# Point mutations in a nanobody designed against a Pelistega UPF0225 protein

Target, UPF0225 protein F9B74_00325 from Pelistega (possibly a single domain): MSKQCPCGSYQPYTVCCEPFHLWQQFPKAAEQLMRSRYSAYVLHQIDYIIQTTLPIQQKQLDYEAIRQWSIQTDWQGLKVIQTKYLQGTHQAKVTFEAYYQEEGELKVHHEVSTFIKIAQRWYFKDPTVC

Starting nanobody (VHH): EVQLVESGGGVVQPGGSLRLSCVASRITYSGSPRAWYRQTPGNQRDWLATIPSFGGTPYADSVKGRFTVSRDNAKNTVYLQMNSLRPEDTALYYCRDVFGGYWGQGTLVTVSS

Predicted complex (target, then binder):
């Protein structure tokens, strides 16, 4: 009866993303962070999404707009395709596909996201800020 | 820095329609999520809709079925189509960049009975 983690790892949520969402652990790899952020969108844990974004960007984020996006999207899965580390493993590019349903039709979003490691923690870097 | 410019506001009769535009400049990612807000005097800005990078397009209950958002990434523009307008829709309408937190200047919509 354990719920499968929304991140597509095929592990129970309680041993996959939940420790990150409860701030009991921090992701040790960019892919883990990306998976845990996806799960946070599925589970509507907006503070996690905010606080795992690059610190200088956090106060700029529109909490309500993100919350509504999370709640009203019919999330249908995640496939992580590739992770590429740069800058001596302090930067990573994670390529993924997010699936969602729109008007009864399955859609796919392909993205390459950038993650930055600061003081032993991984953060998502918002691509609209250089 | 990102700049947002709203346009298309004006005076319209109840039951009428308007289309607002929000053009973004100095943006490095045309798919960045945007949001529409409105504000009446003496009140906080109210969220109306989010235009996400992908996924569902959420609306506030007060405008659901009457307002529709769309985007043209080639022009860095998002739109708010407002139909069946009511006097209570009278407000200053703002576009916002969701991740960067930048606001436009606002465009005034007046629905006069």
């Amino acid at each position: 009866m354990s719920k499968q983690c929304p991140c597509g790892s095929y592990q129970p949520y309680t041993v996959c993303c939940e420790p990150f969402h409860l701030w009991q652990q921090f992701p040790k790899a960019a892919e883990q962070l990306m998976r845990s952020r996806y799960s946070a969108y599925v589970l509507h844990q907006i503070d996690y999404i905010i606080q795992t974004t690059l610190p200088i960007q956090q106060k700029q984020l529109d909490y309500e707009a993100i919350r509504q996006w999370s709640i009203q999207t019919d999330w249908q899965g995640l496939k992580v395709i590739q992770t590429k580390y740069l800058q001596g493993t302090h930067q990573a590019k994670v390529t993924f596909e997010a699936y969602y349903q729109e008007e009864g039709e399955l859609k796919v979003h392909h993205e390459v996201s950038t993650f930055i490691k600061i003081a032993q923690r991984w953060y998502f870097k918002d691509p609209t800020v250089c | 820095e990102v700049q947002l410019v709203e346009s298309g506001g004006g005076v319209v009769q109840p039951g009428g329609s308007l289309r607002l535009s929000c053009v973004a400049s100095r943006i490095t990612y045309s798919g960045s999520p945007r949001a529409w807000y409105r504000q009446t005097p003496g009140n906080q800005r109210d969220w109306l809709a989010t235009i996400p990078s992908f996924g569902g397009t959420p609306y506030a209950d007060s405008v659901k079925g009457r307002f529709t958002v769309s985007r043209d990434n080639a022009k860095n523009t998002v739109y708010l189509q407002m139909n069946s307008l009511r006097p209570e829709d009278t407000a200053l309408y703002y576009c916002r960049d969701v991740f960067g937190g930048y606001w436009g200047q606002g465009t005034l919509v007046t629905v006069s009975s």

The site comprised a largely helical stretch of the target from Q57 to Q72, strand residues including A98, Y100 and H109, and loop residues W75 and D126 to T128. At the start, the binder's CDR2 gathered around target W69, CDR3 ran along Q60 to I66, and CDR1 reached P127. Binder framework residues Y37 and W47 met D62 and the helix, respectively.

All structures and binding effects were computed from models, and none was measured. Numbering is sequential along each chain, not by an antibody scheme. Each variant was compared with the baseline, the best design up to that point.

## 1. G100E

With G100E in CDR3, the binder was predicted to hold the target far less firmly. The glycine had only grazed target Q60, D126 and T128, and the glutamate variant had no reliable bound pose. Crowding, or an acid placed near D126, may have been responsible.

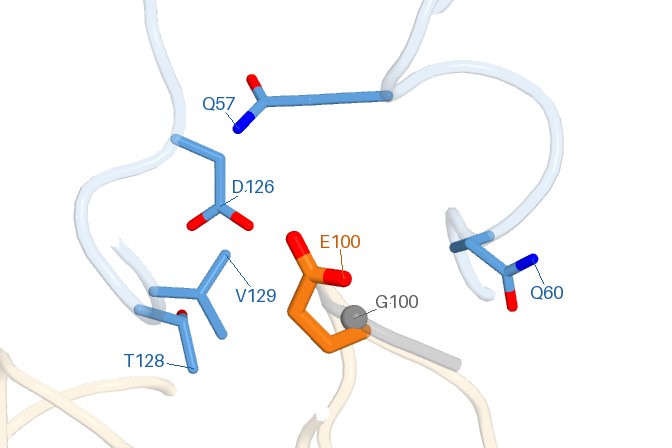
Binder G100E near target Q60, D126 and T128, with the old side chain gray, the new one orange and target residues blue. The close-ups each come from a single predicted structure, whose polar contacts are dashed; some don't hold up in repeat predictions, and the text doesn't count them.

## 2. R96H

In terms of predicted binding, R96H in CDR3 was an improvement over the baseline. Arginine had packed against target D62 and formed a salt bridge with it; histidine kept the packing and made a hydrogen bond instead. A compact ring may serve this aspartate with less loss of flexibility than a long charged chain. R96H was carried forward.

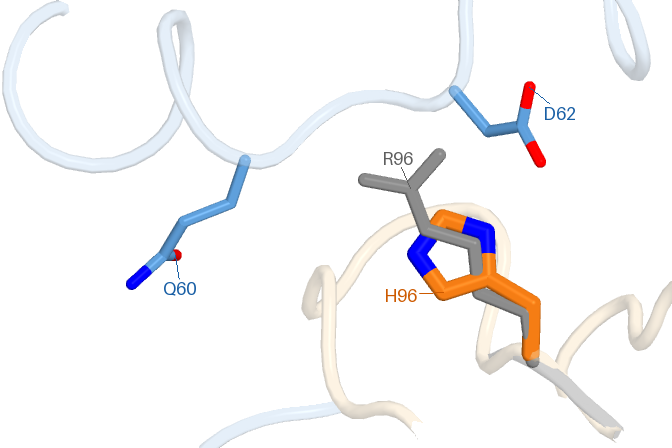
Binder R96H with target Q60 and D62.

## 3. G100R

Introducing G100R was predicted to lower binding sharply. Glycine had lightly brushed target Q60, D126, T128 and V129, whereas arginine yielded no dependable complex. Since both charges had fared badly here, limited space or a need for glycine's backbone freedom seemed the likelier cause.

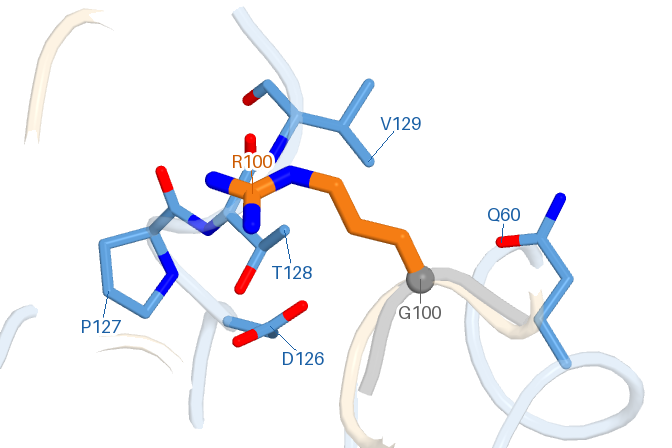
Binder G100R, overlaid on the baseline pose, near target Q60 and D126 to V129.

## 4. T57N

With T57N in CDR2, the binder held the target more firmly in the model. Neither residue made a steady target contact. Elsewhere, binder T50 stopped packing against target A65, and binder G56 lost its backbone hydrogen bond to target T73. The contacts did not explain the gain. T57N joined R96H in the baseline.

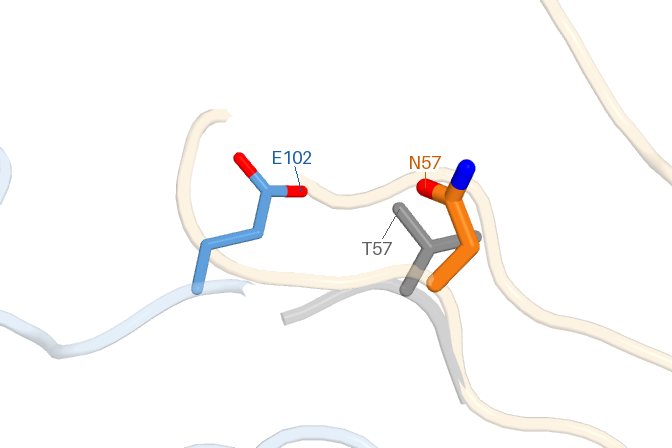
Binder T57N with target E102.

## 5. P52L

For computed binding, P52L in CDR2 was a large step backward. Proline had rested against target W69, and the leucine variant could not be placed with confidence. The proline ring probably offered a small nonpolar surface while also holding the loop in shape.

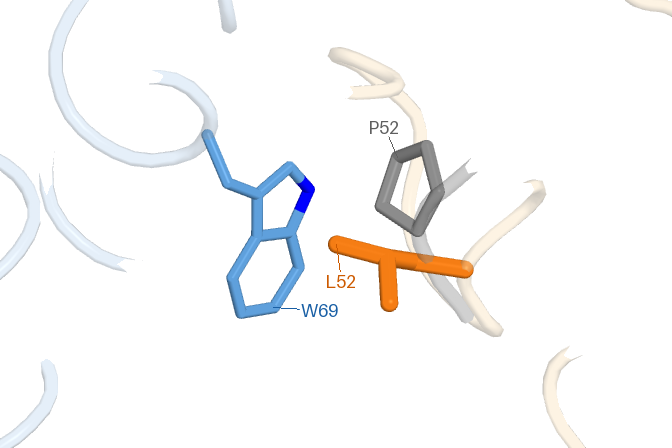
Binder P52L with target W69.

## 6. F99W

Introducing F99W in CDR3 lowered predicted binding. Phenylalanine had packed against target L61, I66, W69 and D126; tryptophan exchanged the W69 contact for one with F124. Binder T50 regained its packing on target A65, but binder T28 lost a hydrogen bond to the backbone of target T128. The larger ring may have fitted less comfortably, and the baseline kept F99.

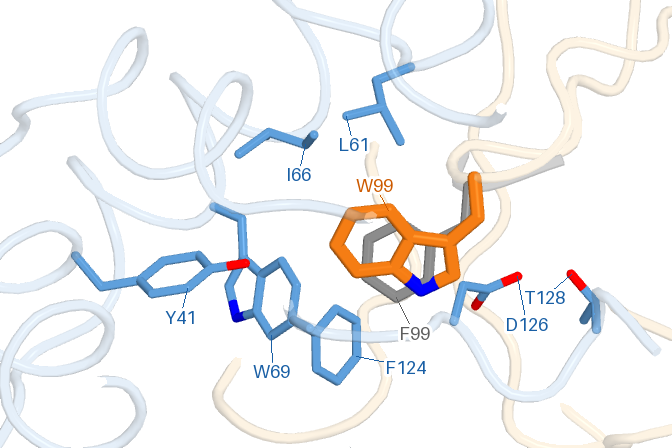
Binder F99W among target L61, I66, W69, F124 and D126.

## 7. G55A

With G55A in CDR2, the binder was expected to grip the target much more weakly. Glycine had made only glancing contact with target T73, Y100 and E102, yet adding a methyl group left no credible pose. The loop may have required a backbone conformation that glycine adopts most easily.

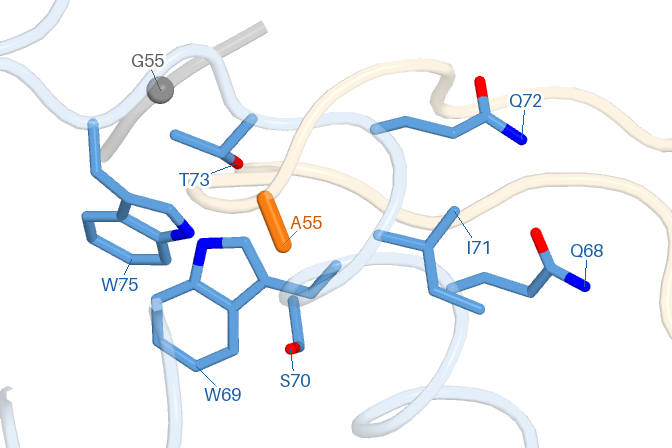
Binder G55A, overlaid on the baseline pose, beside target Q68 to T73 and W75.

## 8. S53D

In predicted binding, S53D in CDR2 fell far behind the baseline. Serine had lain against target W69, while aspartate brought a negative charge close to target E111. Binder P33 also lost contact with W69, and binder T50 lost its hydrogen bond to the backbone of target A65. Repulsion between the acids plausibly disturbed the surrounding interface.

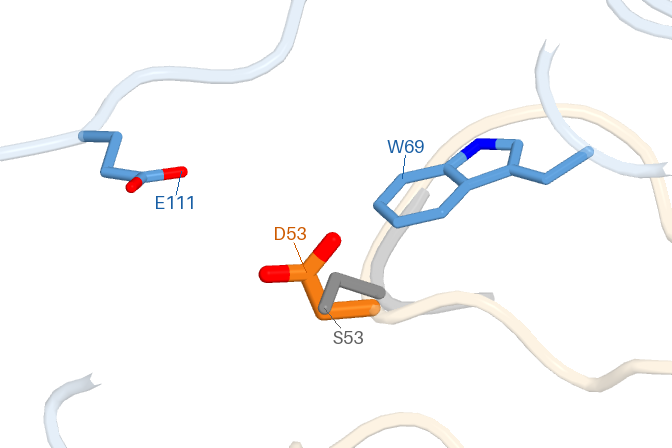
Binder S53D with target W69 and E111.

## 9. F54L

Introducing F54L in CDR2 greatly reduced modelled binding. Phenylalanine had nestled among target W69, W75, A98, Y100 and H109, and its backbone had hydrogen-bonded to W69. Leucine gave no trustworthy pose. Hydrophobicity alone was apparently insufficient in this aromatic-rich pocket, which may need a broad, flat ring.

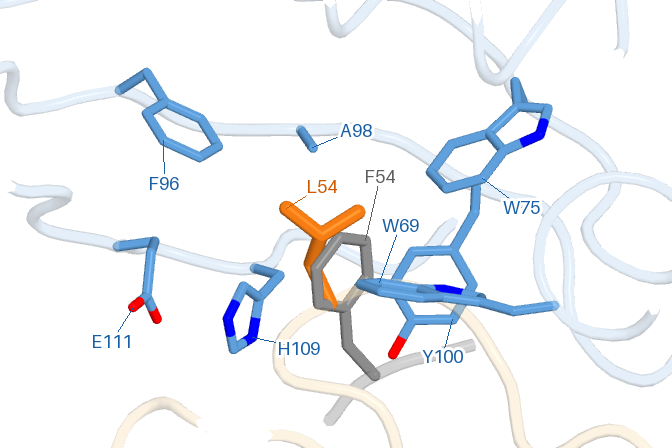
Binder F54L among target W69, W75, A98, Y100 and H109.

## 10. S53G

With S53G, the binder's predicted hold on the target was far weaker. Serine had touched target W69, and without its side chain the bound arrangement became uncertain. Charge repulsion could not explain this case; together with S53D, it suggested that a small, neutral side chain supported the loop against W69.

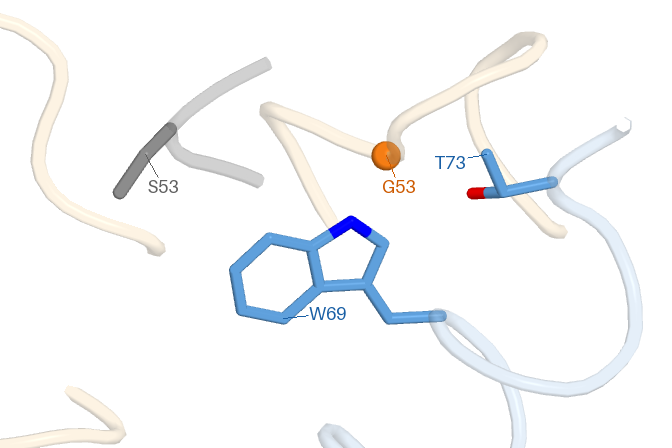
Binder S53G, overlaid on the baseline pose, with target W69 and T73.

## 11. H96N

As to predicted binding, H96N was a major setback. Histidine had both hydrogen-bonded to and packed against target D62, whereas asparagine retained only the hydrogen bond. Arginine had also packed there, so the position seemed to need close surface contact as well as a polar interaction. H96 was retained.

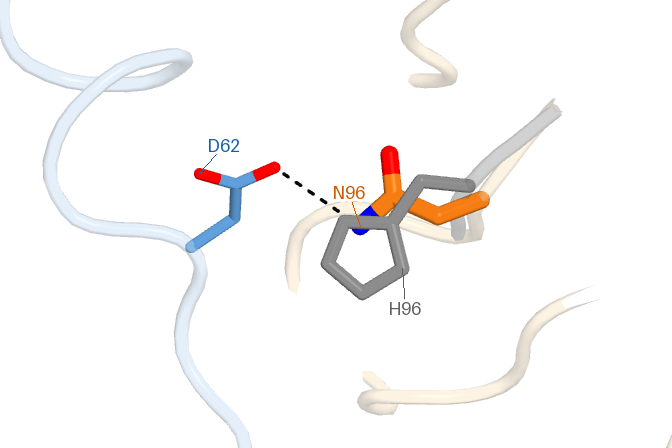
Binder H96N with target D62.

## 12. P52Y

Introducing P52Y was computed to weaken binding severely. Proline's contact with target W69 gave way to a complex with no well-defined pose. As with leucine, a bulkier residue lacking proline's backbone constraint appeared ill suited to this spot.

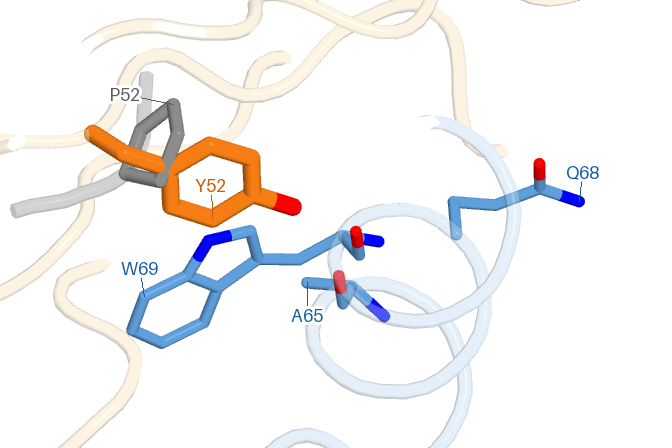
Binder P52Y, overlaid on the baseline pose, near target A65, Q68 and W69.

## 13. V98Y

With V98Y in CDR3, the binder was predicted to hold on much less tightly. Valine had fitted against target D62, A65 and I66, with a backbone-to-backbone hydrogen bond to D62. The tyrosine variant had no convincing placement. Its ring was probably too large for a space where the two backbones approached so closely.

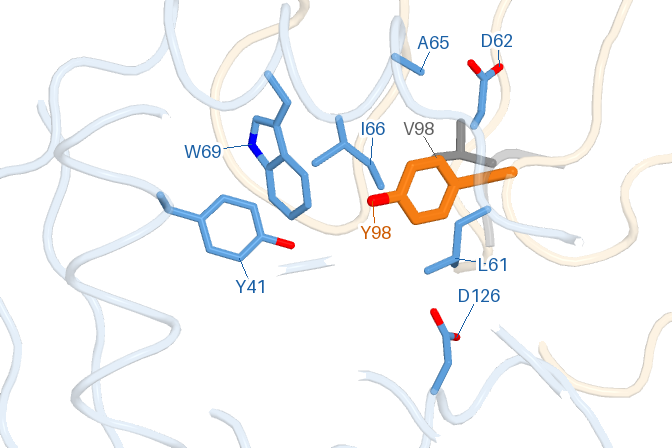
Binder V98Y near target L61, D62, A65, I66 and W69.

## 14. F99T

In terms of modelled binding, F99T was an advance on the baseline. Threonine kept phenylalanine's contacts with target L61 and D126, gave up I66 and W69, and added a hydrogen bond to T128. Binder P58 gained contact with target W69 while binder P33 lost it, and binder T28 lost a hydrogen bond to the backbone of target P127.

Tryptophan had also lost the W69 contact, so that loss did not distinguish the two outcomes. Smaller size and a hydroxyl within reach of T128 may have done so. F99T was carried forward.

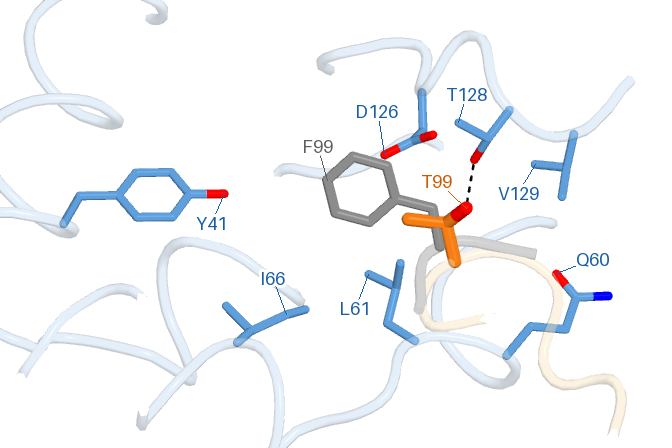
Binder F99T among target L61, I66, D126 and T128.

## 15. P58Q

Introducing P58Q in CDR2 caused a steep drop in predicted binding. Proline had lain against target Q68, W69 and Q72, and glutamine produced no reliable docking. A flexible, polar side chain probably could not replace the rigid ring on this helix face.

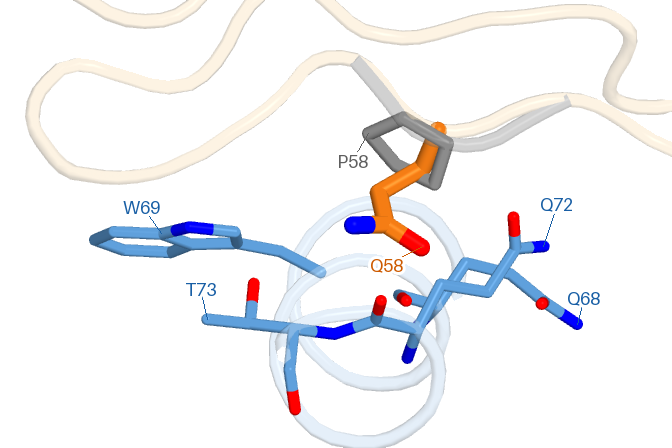
Binder P58Q, overlaid on the baseline pose, with target Q68, W69, Q72 and T73.

## The resulting design and the target's preferences

The best design combined R96H, T57N and F99T. It was predicted to bind far better than the starting nanobody, with a confidently modelled interface.

Final sequence: EVQLVESGGGVVQPGGSLRLSCVASRITYSGSPRAWYRQTPGNQRDWLATIPSFGGNPYADSVKGRFTVSRDNAKNTVYLQMNSLRPEDTALYYCHDVTGGYWGQGTLVTVSS

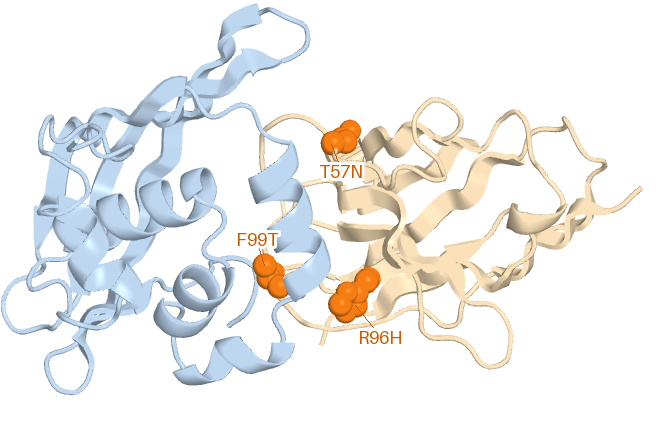
The final complex, with the target pale blue, the binder pale orange and side chains that differ from the start as orange spheres.

Around target W69, the predictions favored an unchanged stretch of binder CDR2: phenylalanine at 54 for the aromatic pocket, compact prolines at 52 and 58, serine at 53 and glycine at 55. Asparagine was preferred to threonine at binder position 57, for reasons that remained unclear.

In binder CDR3, they favored histidine at 96, both packing against and hydrogen-bonding to target D62, a compact valine at 98, a small polar threonine at 99 reaching target T128, and glycine at 100. Binder Y37, W47, T50, Y59 and G101 kept contacts along target Q60 to Q72, and binder Y29 covered target P127 and T128, although none of these was varied.

The predictions argued against added bulk at binder positions 52, 55 and 98 to 100, an acid near target E111, and removing the side chain at binder position 53 or the rings at 54, 58 and 96.